# Side-chain swaps in a minibinder against a MarR family regulator

The target, a MarR family transcriptional regulator from Bacillales, or possibly one domain of it: MNKDKLLKKLQNASRGNFFSMEIAKATEDDEHKIEELVKELEREGKIKLRECVQREYSVYLYGIIKYASE

The starting minibinder, 81 residues long: SNLSQKQINEIKKLAMILMALILEFVPKKKRAKYISILSRYIQLEDVYGIARLLSTIMDKYKIKDKKSRKTLKKIVALVNQ

Folding the sequences together gives this model.
Amino acid sequence: MNKDKLLKKLQNASRGNFFSMEIAKATEDDEHKIEELVKELEREGKIKLRECVQREYSVYLYGIIKYASE
Amino acid sequence: SNLSQKQINEIKKLAMILMALILEFVPKKKRAKYISILSRYIQLEDVYGIARLLSTIMDKYKIKDKKSRKTLKKIVALVNQ
């Protein structure tokens, strides 16, 4: 999974500008990669992350999609 | 997706195996709903949907048996490659 695919998934899961989504994980590397990707999207102004919760089998993400004209 | 049809078919097979393993931990009244949702994702070949559903069920019911964990790991590894 890369940054652009993750952003598209968050956009597709969004309701209004808010997204709430679990992403399945298998390894600790998946956990760190997912966290790195969302932090990069936030640094780029693409999202505002409200929650990032590590669960046993998934990462829960909650936040806001930032569109360029907004 | 970059997945071959052979890989998608393997994910479908593993998903059915995992659902059978985890259903005993799911309340009887919820079993038909989860089976229906999984069947829909399998029909659509939505491999991310398959992985998400199964991980969510395992998180919700705190399923920790070794075979279920190993099977989920295989599914997620195929989906994320």

The site centres on two stretches of the target, E22 to A26 and R55 to S58, along with its helical residue K9. The binder meets them mainly through helices 3 and 4, gathering several side chains around the target's loop residue Y57.

All structures and outcomes here are computed rather than measured, with each effect judged by comparing predicted interfaces. Each mutant is set against the parent sequence, meaning the best design up to that point.

## L72M

Q: What happens when L72, on binder helix 4, becomes methionine?

A: The mutant underperforms heavily in silico. Leucine rests against target Y57, whereas methionine leaves the binder without a reliable predicted placement. Both are hydrophobic, so the longer, more flexible chain may simply fit poorly.

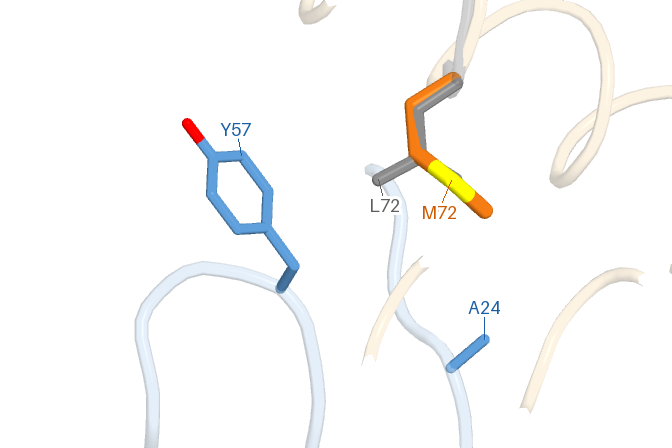
L72M overlaid on the parent's pose near target A24 and Y57, with the old side chain gray, the new one orange and target residues blue. The close-ups each come from a single predicted structure, whose polar contacts are dashed; the text follows the consensus of the predictions, so the two can differ.

## M58V

Q: How does valine compare with methionine at position 58 of binder helix 3?

A: It underperforms by a wide margin in silico. Binder M58 lies against target Y57, and the mutant yields no trustworthy complex. Valine may be too short to reach the ring, and its β-branched shape is less suited to a helix.

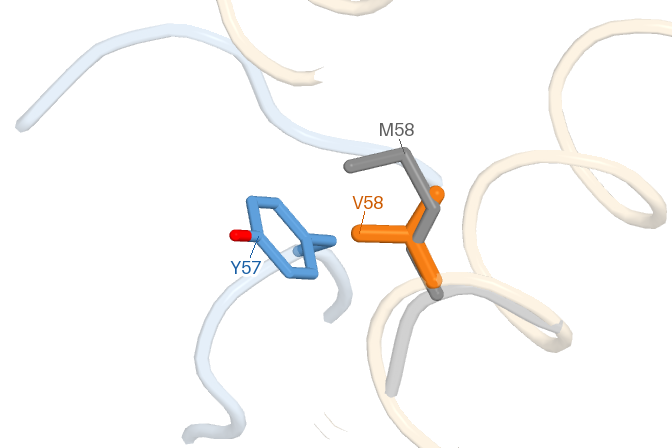
M58V superimposed on the parent's pose, beside target Y57.

## S55A

Q: Suppose S55, in binder helix 3, loses its hydroxyl and becomes alanine. What follows?

A: The mutant outperforms the parent sequence in silico, and S55A is carried forward. Serine touches target A24 and Y57 and hydrogen-bonds to the Y57 backbone. Alanine gives up that bond but keeps the packing. It favors helices and has no polar group to strip of water, which may more than repay the loss.

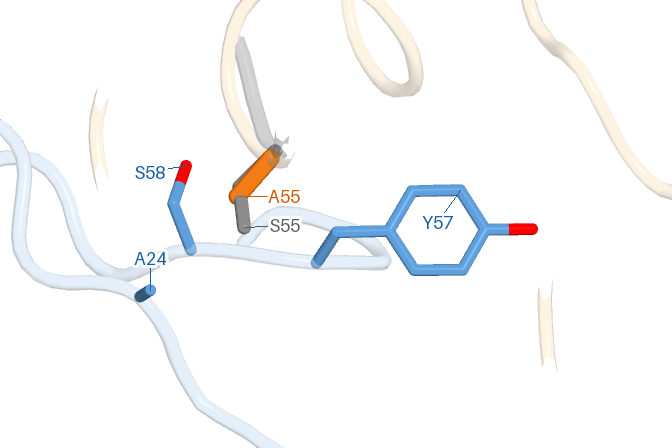
S55A with target A24, Y57 and S58.

## V76Y

Q: What does tyrosine do in place of V76 on binder helix 4?

A: In silico, it underperforms severely. Valine nestles against target A24, K25 and A26, while the tyrosine mutant cannot be placed with confidence. This stretch probably lies too close to the helix to admit a large ring.

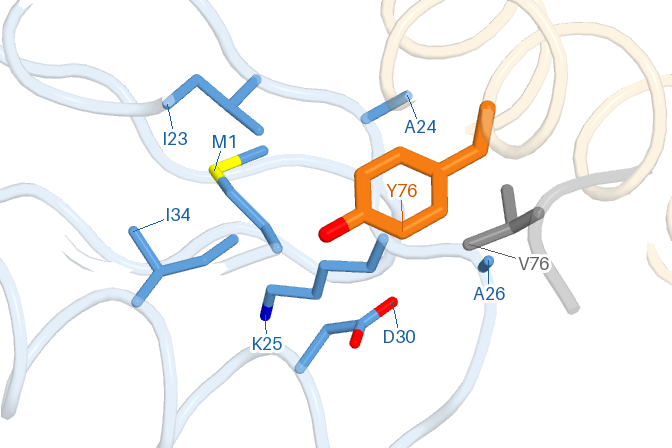
V76Y among target residues including A24, K25, A26 and D30.

## A51L

Q: And if A51, on binder helix 3, grows into leucine?

A: The swap underperforms greatly in silico. Alanine only grazes target A24, and with leucine the predicted arrangement becomes uncertain. A light contact need not mean spare room: the small side chain may be what lets the helix approach.

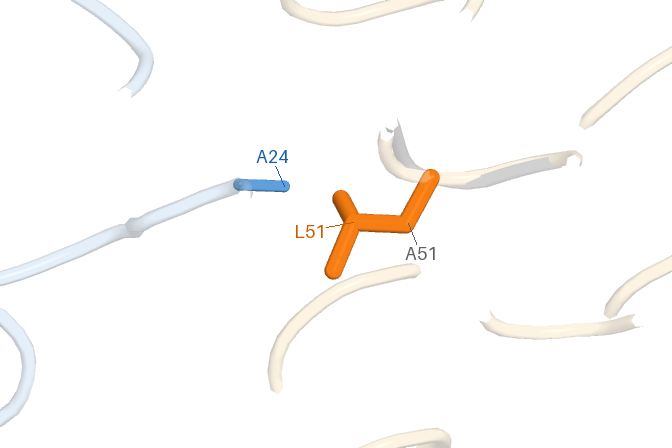
A51L laid over the parent's pose, next to target A24.

## R52Y

Q: How does the binder fare with tyrosine replacing R52 in helix 3?

A: It underperforms sharply in silico. In the parent sequence, arginine lies along target M21 and E22, but tyrosine keeps only E22. Losing both the M21 contact and a positive charge near an acidic residue may account for the drop.

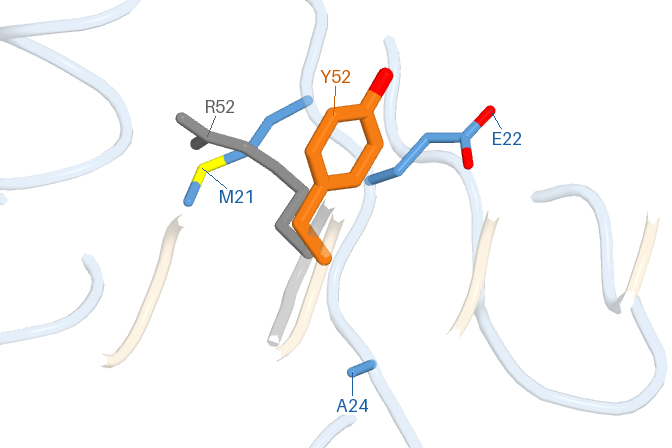
R52Y with target M21, E22 and A24.

## T56I

Q: What comes of exchanging T56 on binder helix 3 for isoleucine?

A: This mutant outperforms in silico, so T56I joins S55A in the parent sequence. Threonine scarcely reaches target E22, while isoleucine settles against it, plausibly along the nonpolar stem of the glutamate. Elsewhere, binder R52 gains a salt bridge to target E22, and binder N80 a hydrogen bond to the backbone of target M1. The benefit may therefore extend beyond the swapped residue.

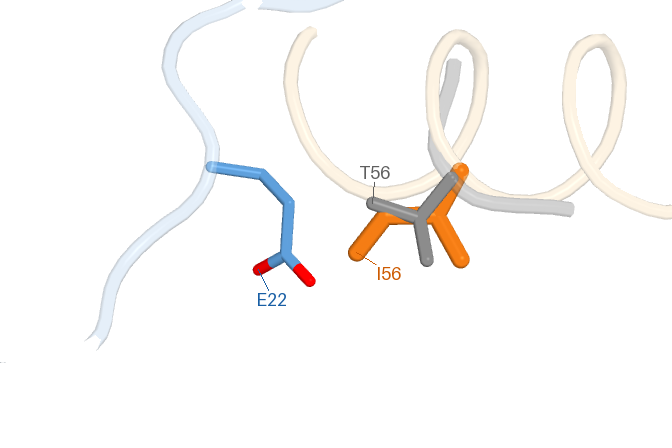
T56I beside target E22.

## L72V

Q: Back on binder helix 4, what if L72 is shortened to valine?

A: The mutant roughly matches the parent sequence in silico, and leucine stays. Leucine touches target A26 and Y57, valine just Y57. Binder R69 gains a salt bridge to target E56, binder N80 shifts its hydrogen bond from the backbone of target M1 to that of A24, and binder Y48 loses touch with M1. The gains and losses appear to balance.

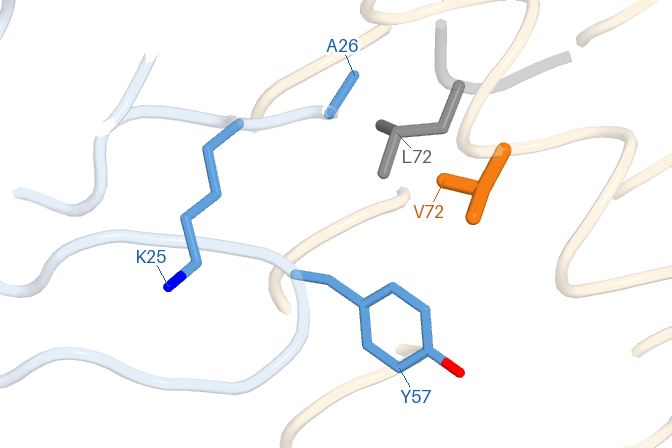
L72V with target K25, A26 and Y57.

## D59R

Q: What is the effect of reversing a charge on binder helix 3 with D59R?

A: The mutant underperforms drastically in silico. Aspartate sits against target R55 and Y57, hydrogen-bonds to the backbone of target E56, Y57 and S58, and also bonds to the S58 side chain. With arginine, no dependable complex emerges. A compact carboxylate can accept hydrogen bonds from a loop's backbone amides, a job that a long, positive donor presumably cannot take over.

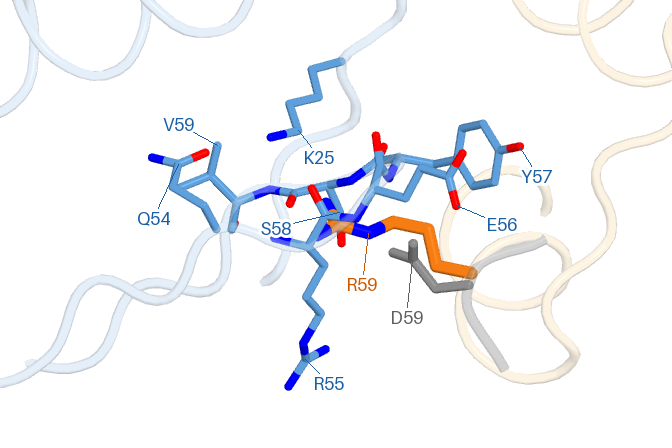
D59R overlaid on the parent's pose, with target residues including R55, E56, Y57 and S58.

## A55S

Q: With I56 now next door, what happens if binder A55 returns to serine?

A: Serine underperforms by a large margin in silico. Contact with target A24 and Y57 persists and the hydrogen bond to the Y57 backbone returns, while binder N80 loses its bond to the backbone of target M1. The result again suggests that a hydroxyl here costs more than its hydrogen bond earns.

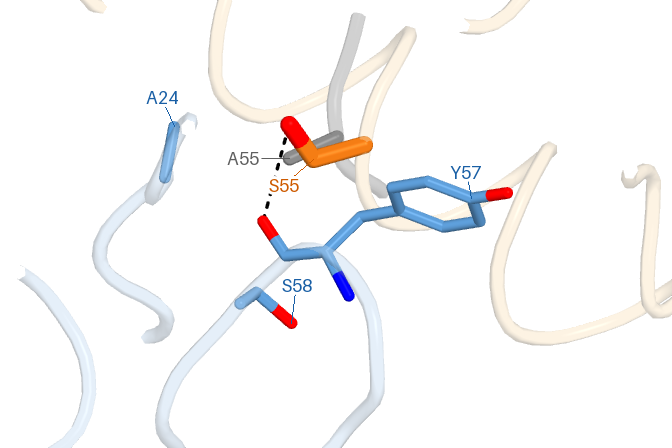
A55S with target A24, Y57 and S58.

## A55F

Q: What about phenylalanine in place of the same binder alanine, A55?

A: It underperforms strongly in silico. Alanine tucks against target A24 and Y57, but the phenylalanine mutant has no convincing docked position. Taken with the serine results, this points to a tight space suited to something both small and nonpolar.

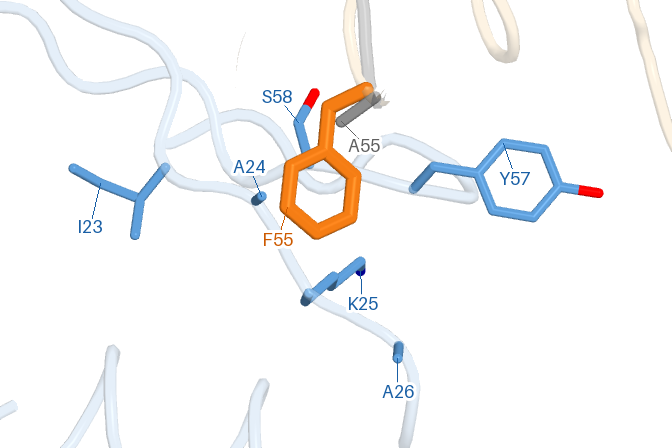
A55F superimposed on the parent's pose, amid target residues including A24, Y57 and S58.

## Y48D

Q: How does trading Y48 for aspartate, on binder helix 3, turn out?

A: The swap outperforms in silico, and the parent sequence becomes Y48D+S55A+T56I. Tyrosine touches target M1, K9 and M21 and hydrogen-bonds to the backbone of target E22. Aspartate keeps only K9 as a partner, but forms a salt bridge with it. That pairing seems to outweigh the ring's broader contact, even though binder R52 also loses its salt bridge to target E22, and binder N80 a hydrogen bond to target M1.

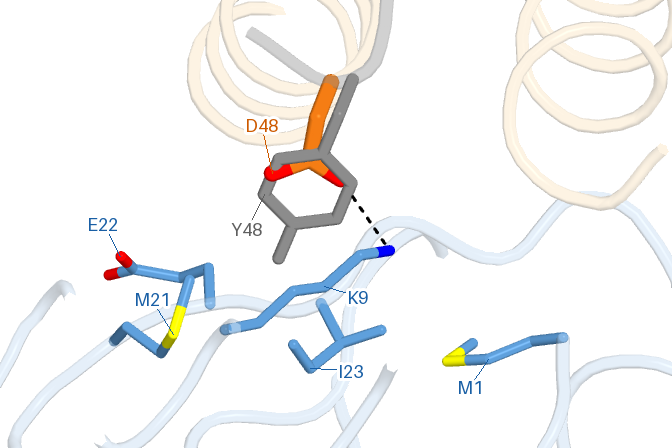
Y48D with target M1, K9, M21, E22 and I23.

## I56D

Q: What does aspartate do farther along binder helix 3, in place of I56?

A: Here it underperforms in silico. Where isoleucine leans on target E22, aspartate brings like charges together. Repulsion may loosen the surrounding interface, since binder D48, R52 and D59 lose their packing against target K9, E22 and R55, respectively.

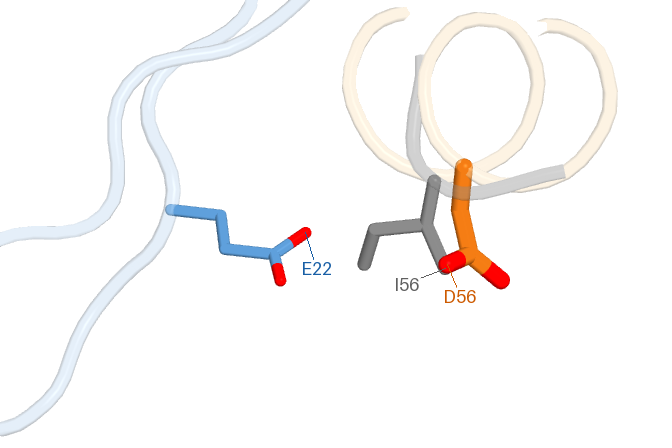
I56D beside target E22.

## R52D

Q: And what if binder R52 is the helix 3 residue that becomes aspartate?

A: The parent sequence outperforms this mutant in silico. Arginine's contacts with target M21 and E22 give way to a salt bridge with target K9, contact with I23 and a hydrogen bond to the A24 backbone. Binder D48 and R69 gain salt bridges to target K5 and E56, respectively, while binder L72 loses target A26.

These contacts do not readily explain the decline. Both replacements tried at position 52 give up target M21 and the positive charge, so either feature may matter.

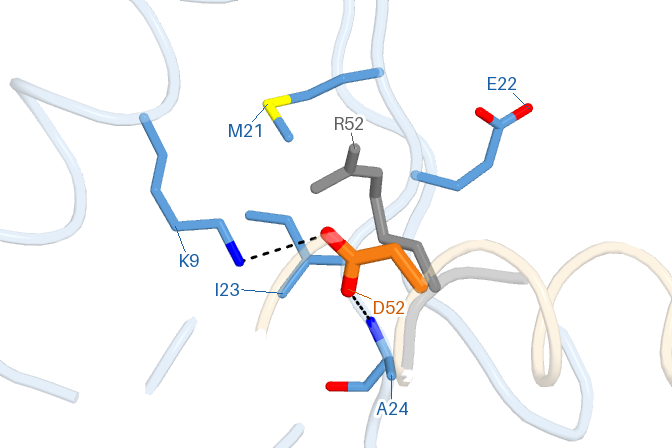
R52D with target K9 and M21 through A24.

## L72F

Q: How does phenylalanine do in place of L72 on binder helix 4?

A: In silico, the mutant underperforms. The ring keeps target A26 and Y57 and also reaches K25, while the salt bridge to target E56 passes from binder K64 to R69. The contacts offer no clear cause. With valine tolerated and methionine strongly disfavored, the position seems to prefer a compact, branched aliphatic side chain.

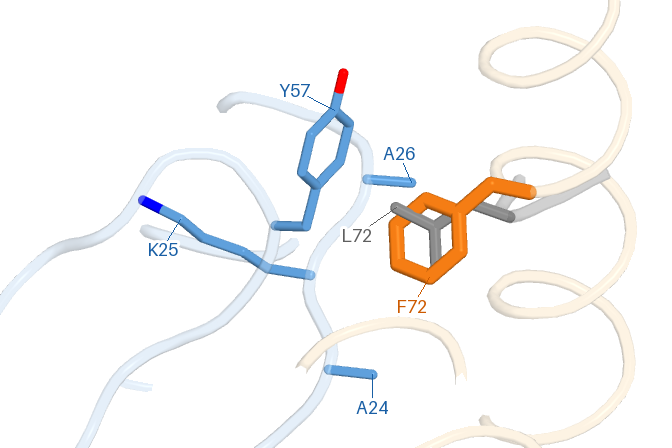
L72F with target A24, K25, A26 and Y57.

## Q7E

Q: What changes when Q7, on binder helix 1, becomes glutamate?

A: The mutant is about level with the parent sequence in silico, and the swap is not kept. Neither residue makes lasting contact with the target, which probably explains why the added charge matters so little.

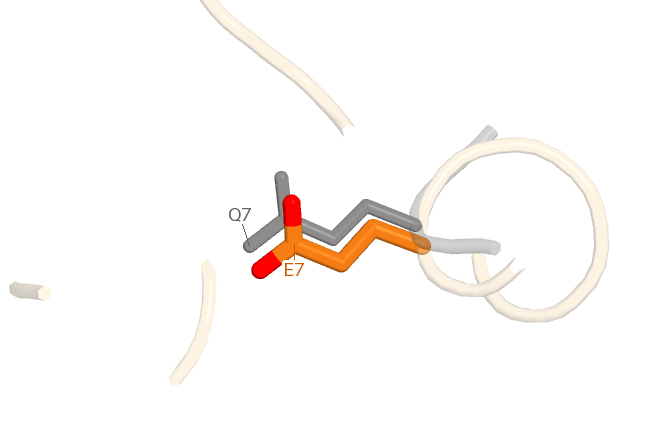
Q7E, with no target residue near enough to be drawn.

## Y48D+S55A+T56I

The best design overall carries these three swaps, all on helix 3. It far outperforms the starting design in silico, and its interface is predicted with confidence.

Its sequence: SNLSQKQINEIKKLAMILMALILEFVPKKKRAKYISILSRYIQLEDVDGIARLLAIIMDKYKIKDKKSRKTLKKIVALVNQ

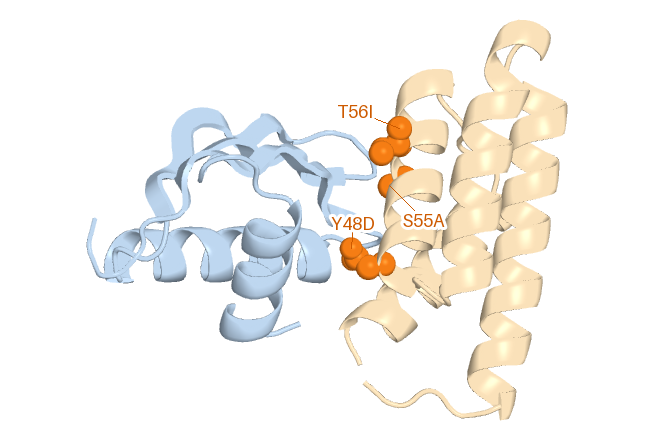
The whole final complex, with the target pale blue, the binder pale orange and the side chains changed by Y48D+S55A+T56I as orange spheres.

## What this target wants from a binder

The predictions favor a binder that surrounds target Y57 closely, using A55, M58, R69 and L72, while binder D59 hydrogen-bonds to the backbone around it. The binder's own loop adds a backbone hydrogen bond from I63 to target Y57 and a salt bridge from K64 to target E56.

Facing target A24 to A26, modest nonpolar side chains are preferred: alanine at binder positions 51 and 55, leucine or valine at 72, and valine at 76. Elsewhere on helix 3, the predictions favor aspartate at 48 to pair with target K9, arginine at 52 across target M21 and E22, and isoleucine at 56 against E22.

They disfavor bulk at binder positions 51, 55 and 76, serine at 55, valine at 58, and methionine or phenylalanine at 72. They also argue against an acid at 56, tyrosine or aspartate at 52, and charge reversal at 59. In these models, a side chain's size, shape and charge appear to be a better guide than the mere addition of a contact or hydrogen bond.